The target is a bacterial DUF2795 domain-containing protein.

Target sequence: MAKINPIQLQKHLGGVDYPASKRDLMAAAERNGADDDVRAALEALPDEEYRTPTDVSHALGGQARDRKDGRK

Starting binder: SRDRIVLKNLELEVILLPGKRAVIRVLIDRGGVNLRTTRGLAEIIIKYLVSEGYRIEPEFRIKSDSERAAREVRRVFRDVLAAQ

A model of the two together, with the target as the first chain:
């Protein structure tokens, strides 16, 4: 699993108007030259509307689920 | 290293210095800054830098033709820093 530096992520999401769809986020990442790791992370996002950069960061925080969230 | 994050009416520059120090520079081109979005970015950046061991110095440099916008943005960043 690739780890995404949130500063790098936000750099690749530059120019996005919030609220933004998953499609909007992916389009911005392409415009800003995101690499395969960033594109894969964004593609894994739920197909929802994201109202703030914080919402995107929280959704990507699922990458930290590798710390076990207590799945029983 | 230096990373630039661009939003409508606001640019953020994160400058990482030797010794685990970080400077956050803010450029406000016009007075129409979205404070909610700015606060969200500030939280993301500051929480990450703190988690990586960076010391974020109170050397925020804000360039703006609007004193009100500069004051509001500075307060947002100060509030986020104080919450750490």
């Amino acid at each position: 699993m690739a780890k995404i530096n949130p500063i790098q992520l936000q750099k690749h999401l530059g120019g996005v108007d919030y609220p933004a769809s998953k499609r909007d986020l992916m389009a911005a990442a392409e415009r800003n030259g995101a690499d395969d790791d960033v594109r894969a992370a964004l593609e894994a996002l739920p197909d929802e509307e994201y109202r703030t950069p914080t919402d995107v960061s929280h959704a990507l925080g699922g990458q930290a689920r590798d710390r076990k969230d207590g799945r029983k | 290293s230096r990373d630039r994050i661009v939003l409508k009416n606001l640019e953020l520059e994160v400058i990482l210095l030797p010794g685990k120090r970080a400077v956050i520079r803010v450029l406000i081109d016009r007075g129409g800054v979205n404070l909610r979005t700015t606060r969200g970015l500030a939280e993301i950046i500051i929480k990450y830098l703190v988690s990586e061991g960076y010391r974020i110095e109170p050397e925020f440099r804000i360039k703006s033709d609007s004193e009100r916008a500069a004051r509001e943005v500075r307060r947002v960043f100060r509030d986020v820093l104080a919450a750490q």

All structures and binding outcomes here are computed predictions, not measurements.

Do the binder edits R36K and Y48K damage predicted binding?

Result: They do, severely. Binder Y48, on helix 1, lies against target N5, P6 and I7 and hydrogen-bonds to N5, while binder R36 only grazes target T52. The variant cannot be placed reliably. Losing the aromatic ring is the likelier cause, though neither edit is tested alone.

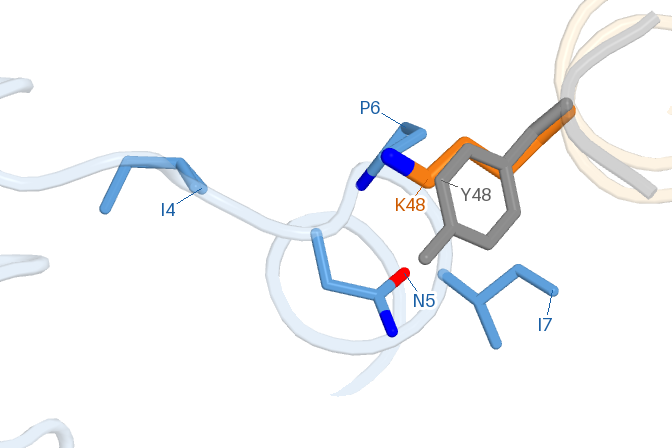
Y48K overlaid on the earlier pose, with the old side chain gray, the new one orange and target I4, N5, P6 and I7 blue. Dashes in these pictures mark polar contacts in a single prediction; the text follows the consensus of the predictions, so the two can differ.

What is the effect of V6L, G40N and L49V on predicted binding?

Result: Neutral. Binder N40 rests against target T52 and T54, replacing glycine's backbone hydrogen bond to T54, and the shorter V49 hardly reaches target I7. Hydrogen bonds from binder positions 6 and 48 to target G15 and N5 also disappear, suggesting they are dispensable. The starting design remains the running best.

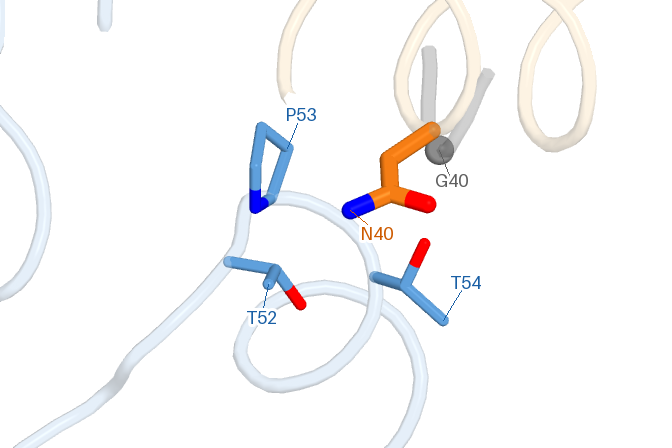
G40N beside target T52, P53 and T54.

True or false: the D29K, G40A, S51R variant is predicted to bind less tightly than the running best?

Result: False; it is roughly equal, and the edits are not kept. Binder position 40 trades its backbone hydrogen bond to target T54 for contact with P53, and binder I44 loses contact with target T54. Binder positions 29 and 51 make no lasting contact before or after.

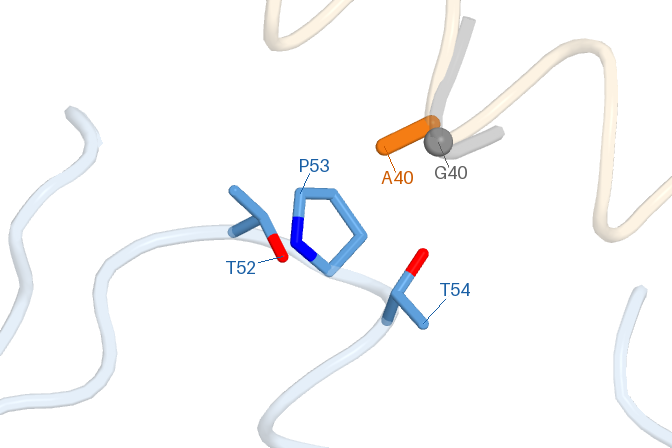
G40A beside target T52, P53 and T54.

Do K8H and L41M harm modelled binding?

Result: They don't; it holds steady. Binder H8 hydrogen-bonds to target D17, which lysine only brushes. The flexible M41 keeps leucine's contact with target Q10 and also reaches P53. These additions bring no clear gain, and neither edit is carried forward.

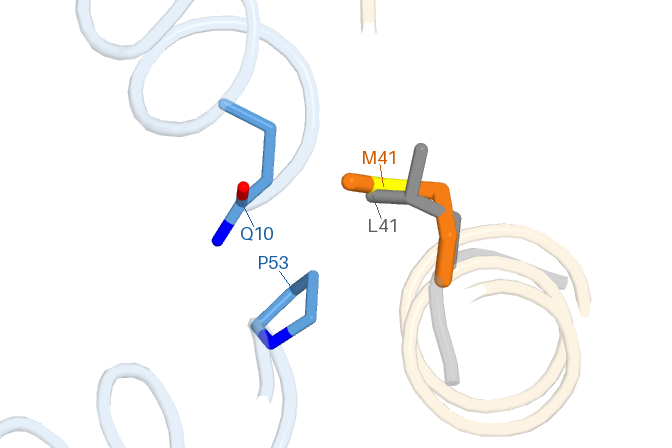
L41M with target Q10 and P53.

How do V6D, I45Y and L49T affect predicted binding?

Result: Negatively, by a wide margin, with no dependable pose. In the running best, binder I45 and L49 cover target I7, and binder V6 pairs its backbone with target G15. A bulky tyrosine and a small polar threonine may fit I7 poorly, although the new charge at binder position 6 could also contribute.

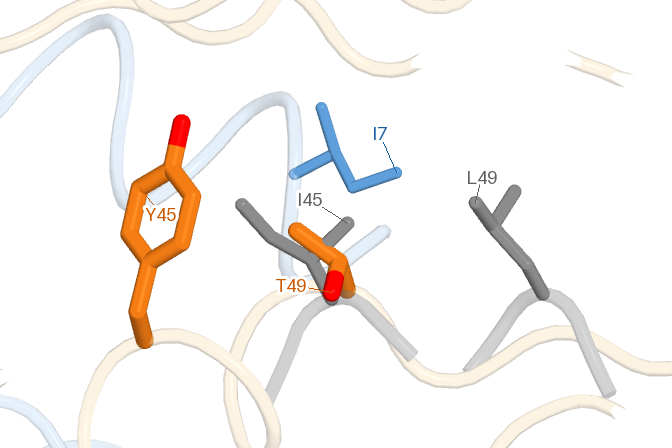
I45Y and L49T overlaid on the earlier pose near target I7.

True or false: D3E, I5S and R36T together weaken predicted binding?

Result: True, greatly, and the variant's placement is uncertain. On strand 1, binder D3 touches target I7 and forms a salt bridge with K11, while binder I5 lies against target Q10 and K11. Glutamate keeps the charge but extends its reach, and serine removes nonpolar surface. Either may matter more than losing binder R36's faint contact with target T52.

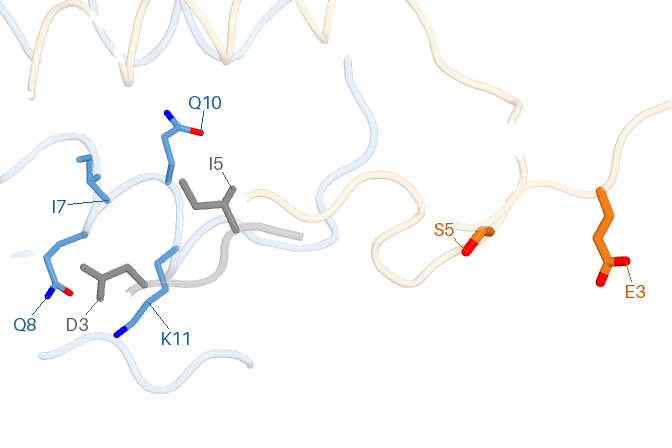
D3E and I5S overlaid on the earlier pose near target I7, Q8, Q10 and K11.

Do K8S, G40Q and E43T damage predicted binding?

Result: They do; it suffers, and no trustworthy pose emerges. Binder K8 and E43 only skim target D17 and T54, respectively, and the backbone of binder G40 hydrogen-bonds to T54. Since asparagine and alanine are tolerated at position 40, merely losing glycine is an unlikely explanation.

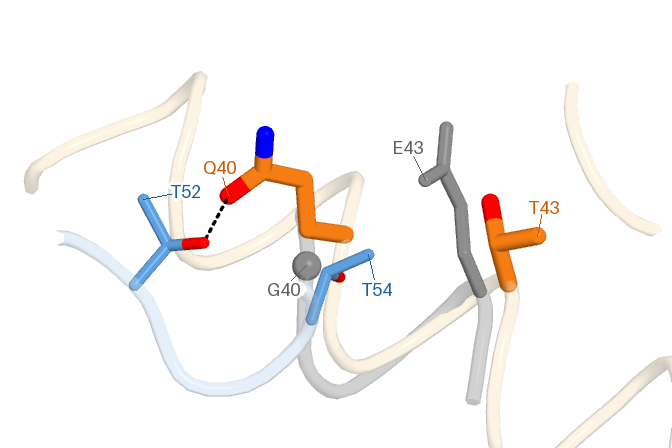
G40Q and E43T with target T52 and T54.

What is the effect of R4E, V6I and K8R on computed binding?

Result: Negative. Binder R4 sits at the edge of target K11, binder V6 bonds to the backbone of target G15, and binder K8 brushes target D17. The variant has no reliable placement, and these modest contacts do not explain the decline.

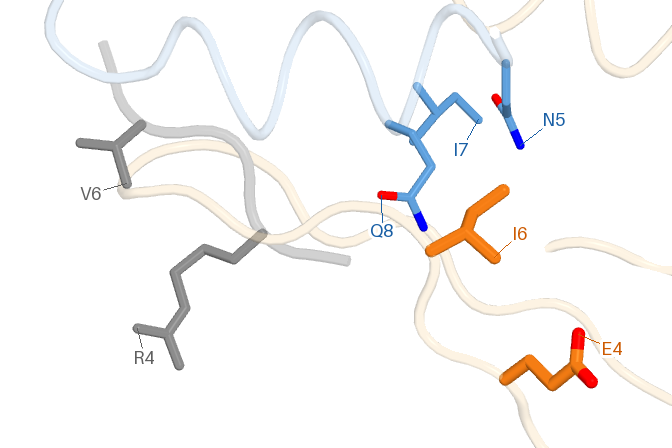
V6I and R4E overlaid on the earlier pose, with target N5, I7 and Q8.

True or false: the R4P, I44M, Y48S variant is expected to bind less tightly than the running best?

Result: True, far less tightly, and without a credible pose. Binder I44 nestles among target Q10, P53 and T54, and binder Y48 covers target N5, P6 and I7. Serine cannot replace that ring's surface, methionine changes the packing shape, and proline may distort strand 1. Any of these could contribute.

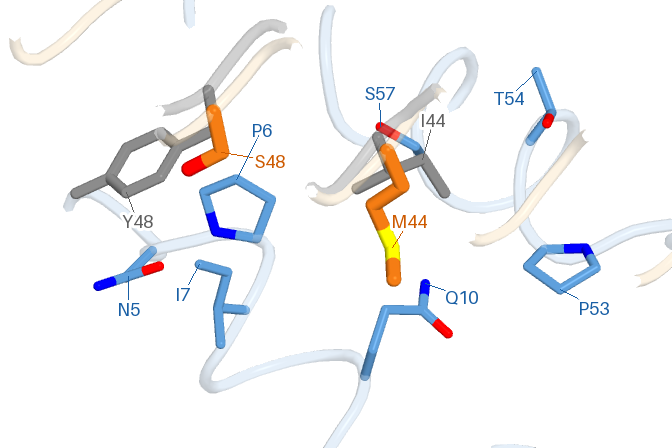
I44M and Y48S overlaid on the earlier pose near target N5, P6, I7, Q10, P53 and T54.

Do K8R, T37V and L41E impair modelled binding?

Result: They do, and the pose becomes uncertain. Binder T37 touches target P53, binder L41 touches target Q10, and binder K8 is peripheral. Glutamate may be unwelcome where leucine meets the target, since burying an unpaired charge is costly, but its effect is not isolated.

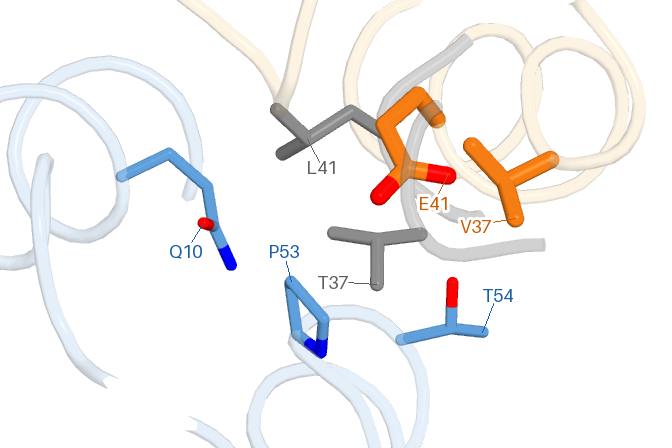
L41E and T37V with target Q10, P53 and T54.

What effect do T37D, L41R and S66D have on predicted binding?

Result: Positive. Where leucine simply leans on target Q10, binder R41 hydrogen-bonds to it and to the backbone of target L13 and V16, while packing against Q10 and P53. Arginine's long chain and hydrogen-donating tip suit backbone carbonyls. Binder position 37 leaves target P53 for Y18, touching it and bonding to its backbone; position 66 stays off the interface.

Elsewhere, binder I45 gains contact with target Q10, binder D3 loses its packing against target K11, and binder Y48 loses its hydrogen bond to target N5. R41 plausibly drives the gain, though it is not tested alone. All three edits enter the running best.

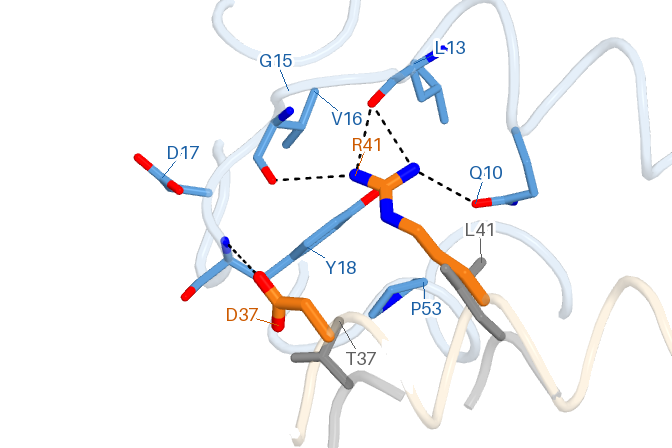
L41R and T37D with target Q10, L13, V16, Y18 and P53.

True or false: adding G40H, A42L and E43R weakens predicted binding?

Result: False; it tightens, and this variant becomes the running best. Binder G40 by now only grazes target P53 and T54, whereas H40 lies against T52 and P53 and hydrogen-bonds to T54. A ring with polar nitrogens seems well matched to this proline and threonine patch. Binder L42 and R43 make no steady target contact but may help indirectly.

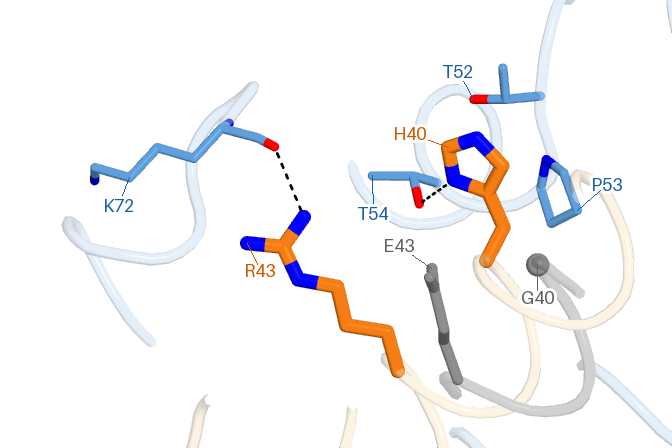
G40H and E43R with target T52, P53, T54 and K72.

Do L12F and D29V damage predicted binding?

Result: They don't; it improves, and both edits are kept. Neither binder position has a lasting target contact before or after. Binder K8 gains contact with target G15, while binder I44 loses target Q10. Both new residues favor strands and may adjust the binder's sheet, but the contacts leave the gain unexplained.

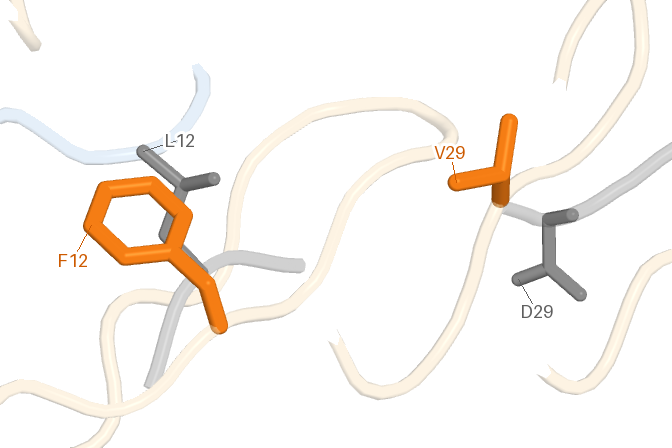
L12F and D29V, with no target residue near enough to draw.

What is the effect of D3Y and R41F on modelled binding?

Result: Negative, strongly so, with no reliable pose. Binder D3 now touches target I7, hydrogen-bonds to Q8 and pairs with K11's charge. Tyrosine cannot form that salt bridge, and phenylalanine cannot donate binder R41's hydrogen bonds to target Q10, L13 and V16. Either loss could account for the drop.

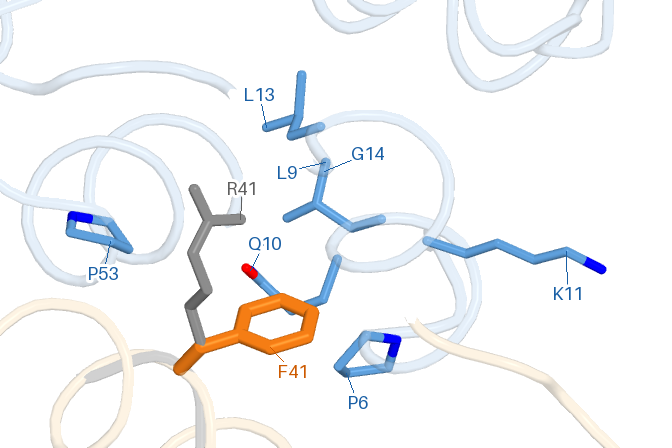
R41F overlaid on the earlier pose near target Q10, K11, L13 and P53.

True or false: the L7M, H40A, R41L variant is predicted to bind less tightly than the running best?

Result: True, by far. Binder L41 touches target Q10 and T54 without arginine's hydrogen bonds, and binder A40 scarcely reaches T54. The binder shifts: its position 7 leaves target G14 for the fringe of P53 and T54, its I5 moves from target K11 to I7, and its K8 loses a salt bridge with target D17. New contacts with target T52 and P6 apparently do not compensate.

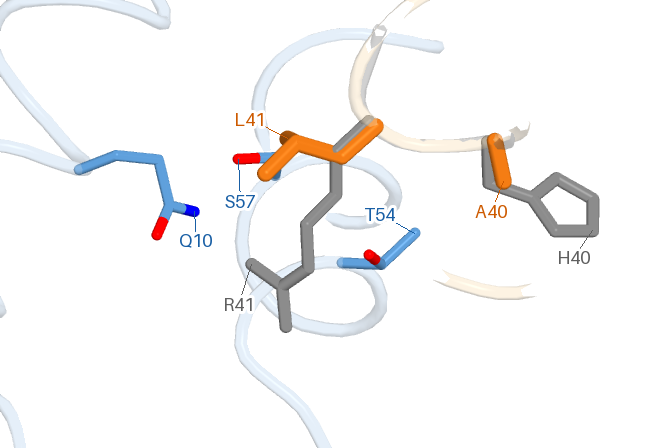
R41L and H40A near target Q10, T54 and S57, with the old binder overlaid on the new pose.

Do I5M, V6P and K8E hurt computed binding?

Result: They do, badly, and the variant cannot be placed with confidence. Binder K8 lies against target G15 and pairs with D17, which glutamate would probably repel. Binder V6 hardly contacts the target, but proline could bend its strand, and methionine may disturb binder position 5's fit against target Q10 and K11.

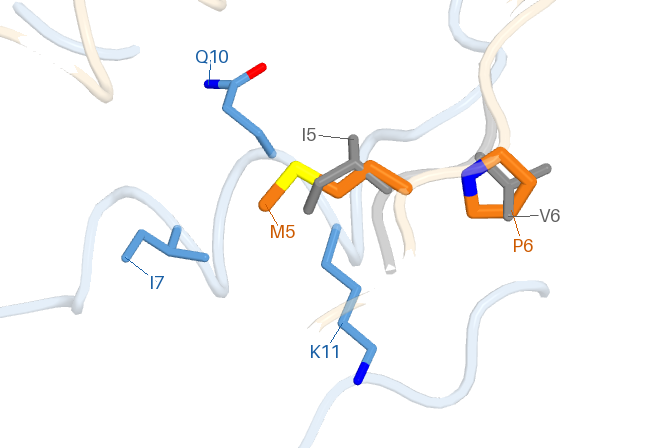
I5M and V6P overlaid on the earlier pose near target I7, Q10 and K11.

How do R4W and R41N affect predicted binding?

Result: Negatively, and heavily, with no dependable pose. Asparagine can hydrogen-bond, but it is probably too short to span target Q10, L13 and V16 as binder R41 does. Binder R4 only brushes target K11, though a bulky tryptophan there may add to the loss.

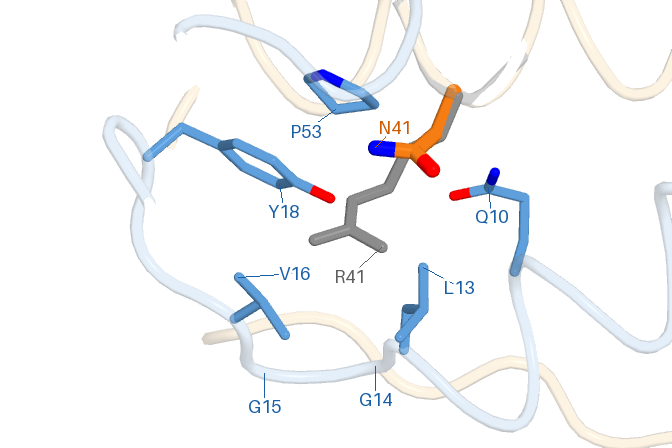
R41N overlaid on the earlier pose near target Q10, L13, V16 and P53.

The best design overall carries L12F, D29V, T37D, G40H, L41R, A42L, E43R and S66D. It is predicted to bind far better than the starting design, and its interface is modelled with confidence.

Final binder: SRDRIVLKNLEFEVILLPGKRAVIRVLIVRGGVNLRDTRHRLRIIIKYLVSEGYRIEPEFRIKSDDERAAREVRRVFRDVLAAQ

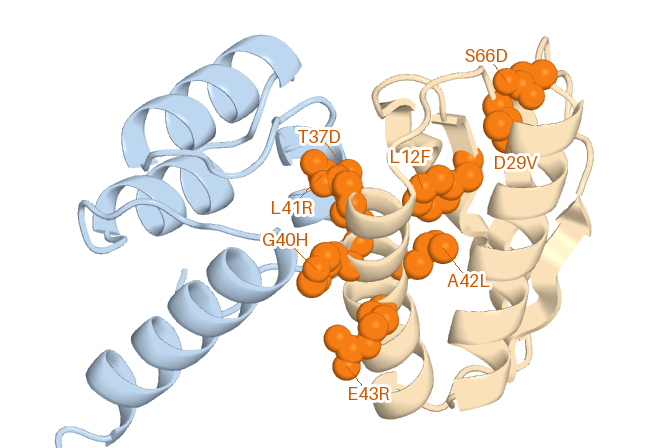
The final complex, with the target pale blue, the binder pale orange and side chains that differ from the start as orange spheres.

On the binder's helix 1, the predictions favor a long hydrogen-bond donor, R41, reaching target Q10 and the backbone of L13 and V16, and a polar ring, H40, against target T52, P53 and T54. They also favor nonpolar packing from binder I44 against target P53 and S57, from binder V14 and I45 around target I7, and from the ring of binder Y48 over target N5, P6 and I7.

Along the binder's first strand and loop, the favored pattern is an acidic D3 facing target K11, a basic K8 facing target D17, and aliphatic I5 and L7 between them, against target Q10, K11 and G14.

Because the edits come in groups, the cautions for single positions are inferences. The predictions argue against replacing binder R41 with a shorter or nonpolar side chain, removing the ring at position 48, reversing the charge at position 8, or putting proline into strand 1.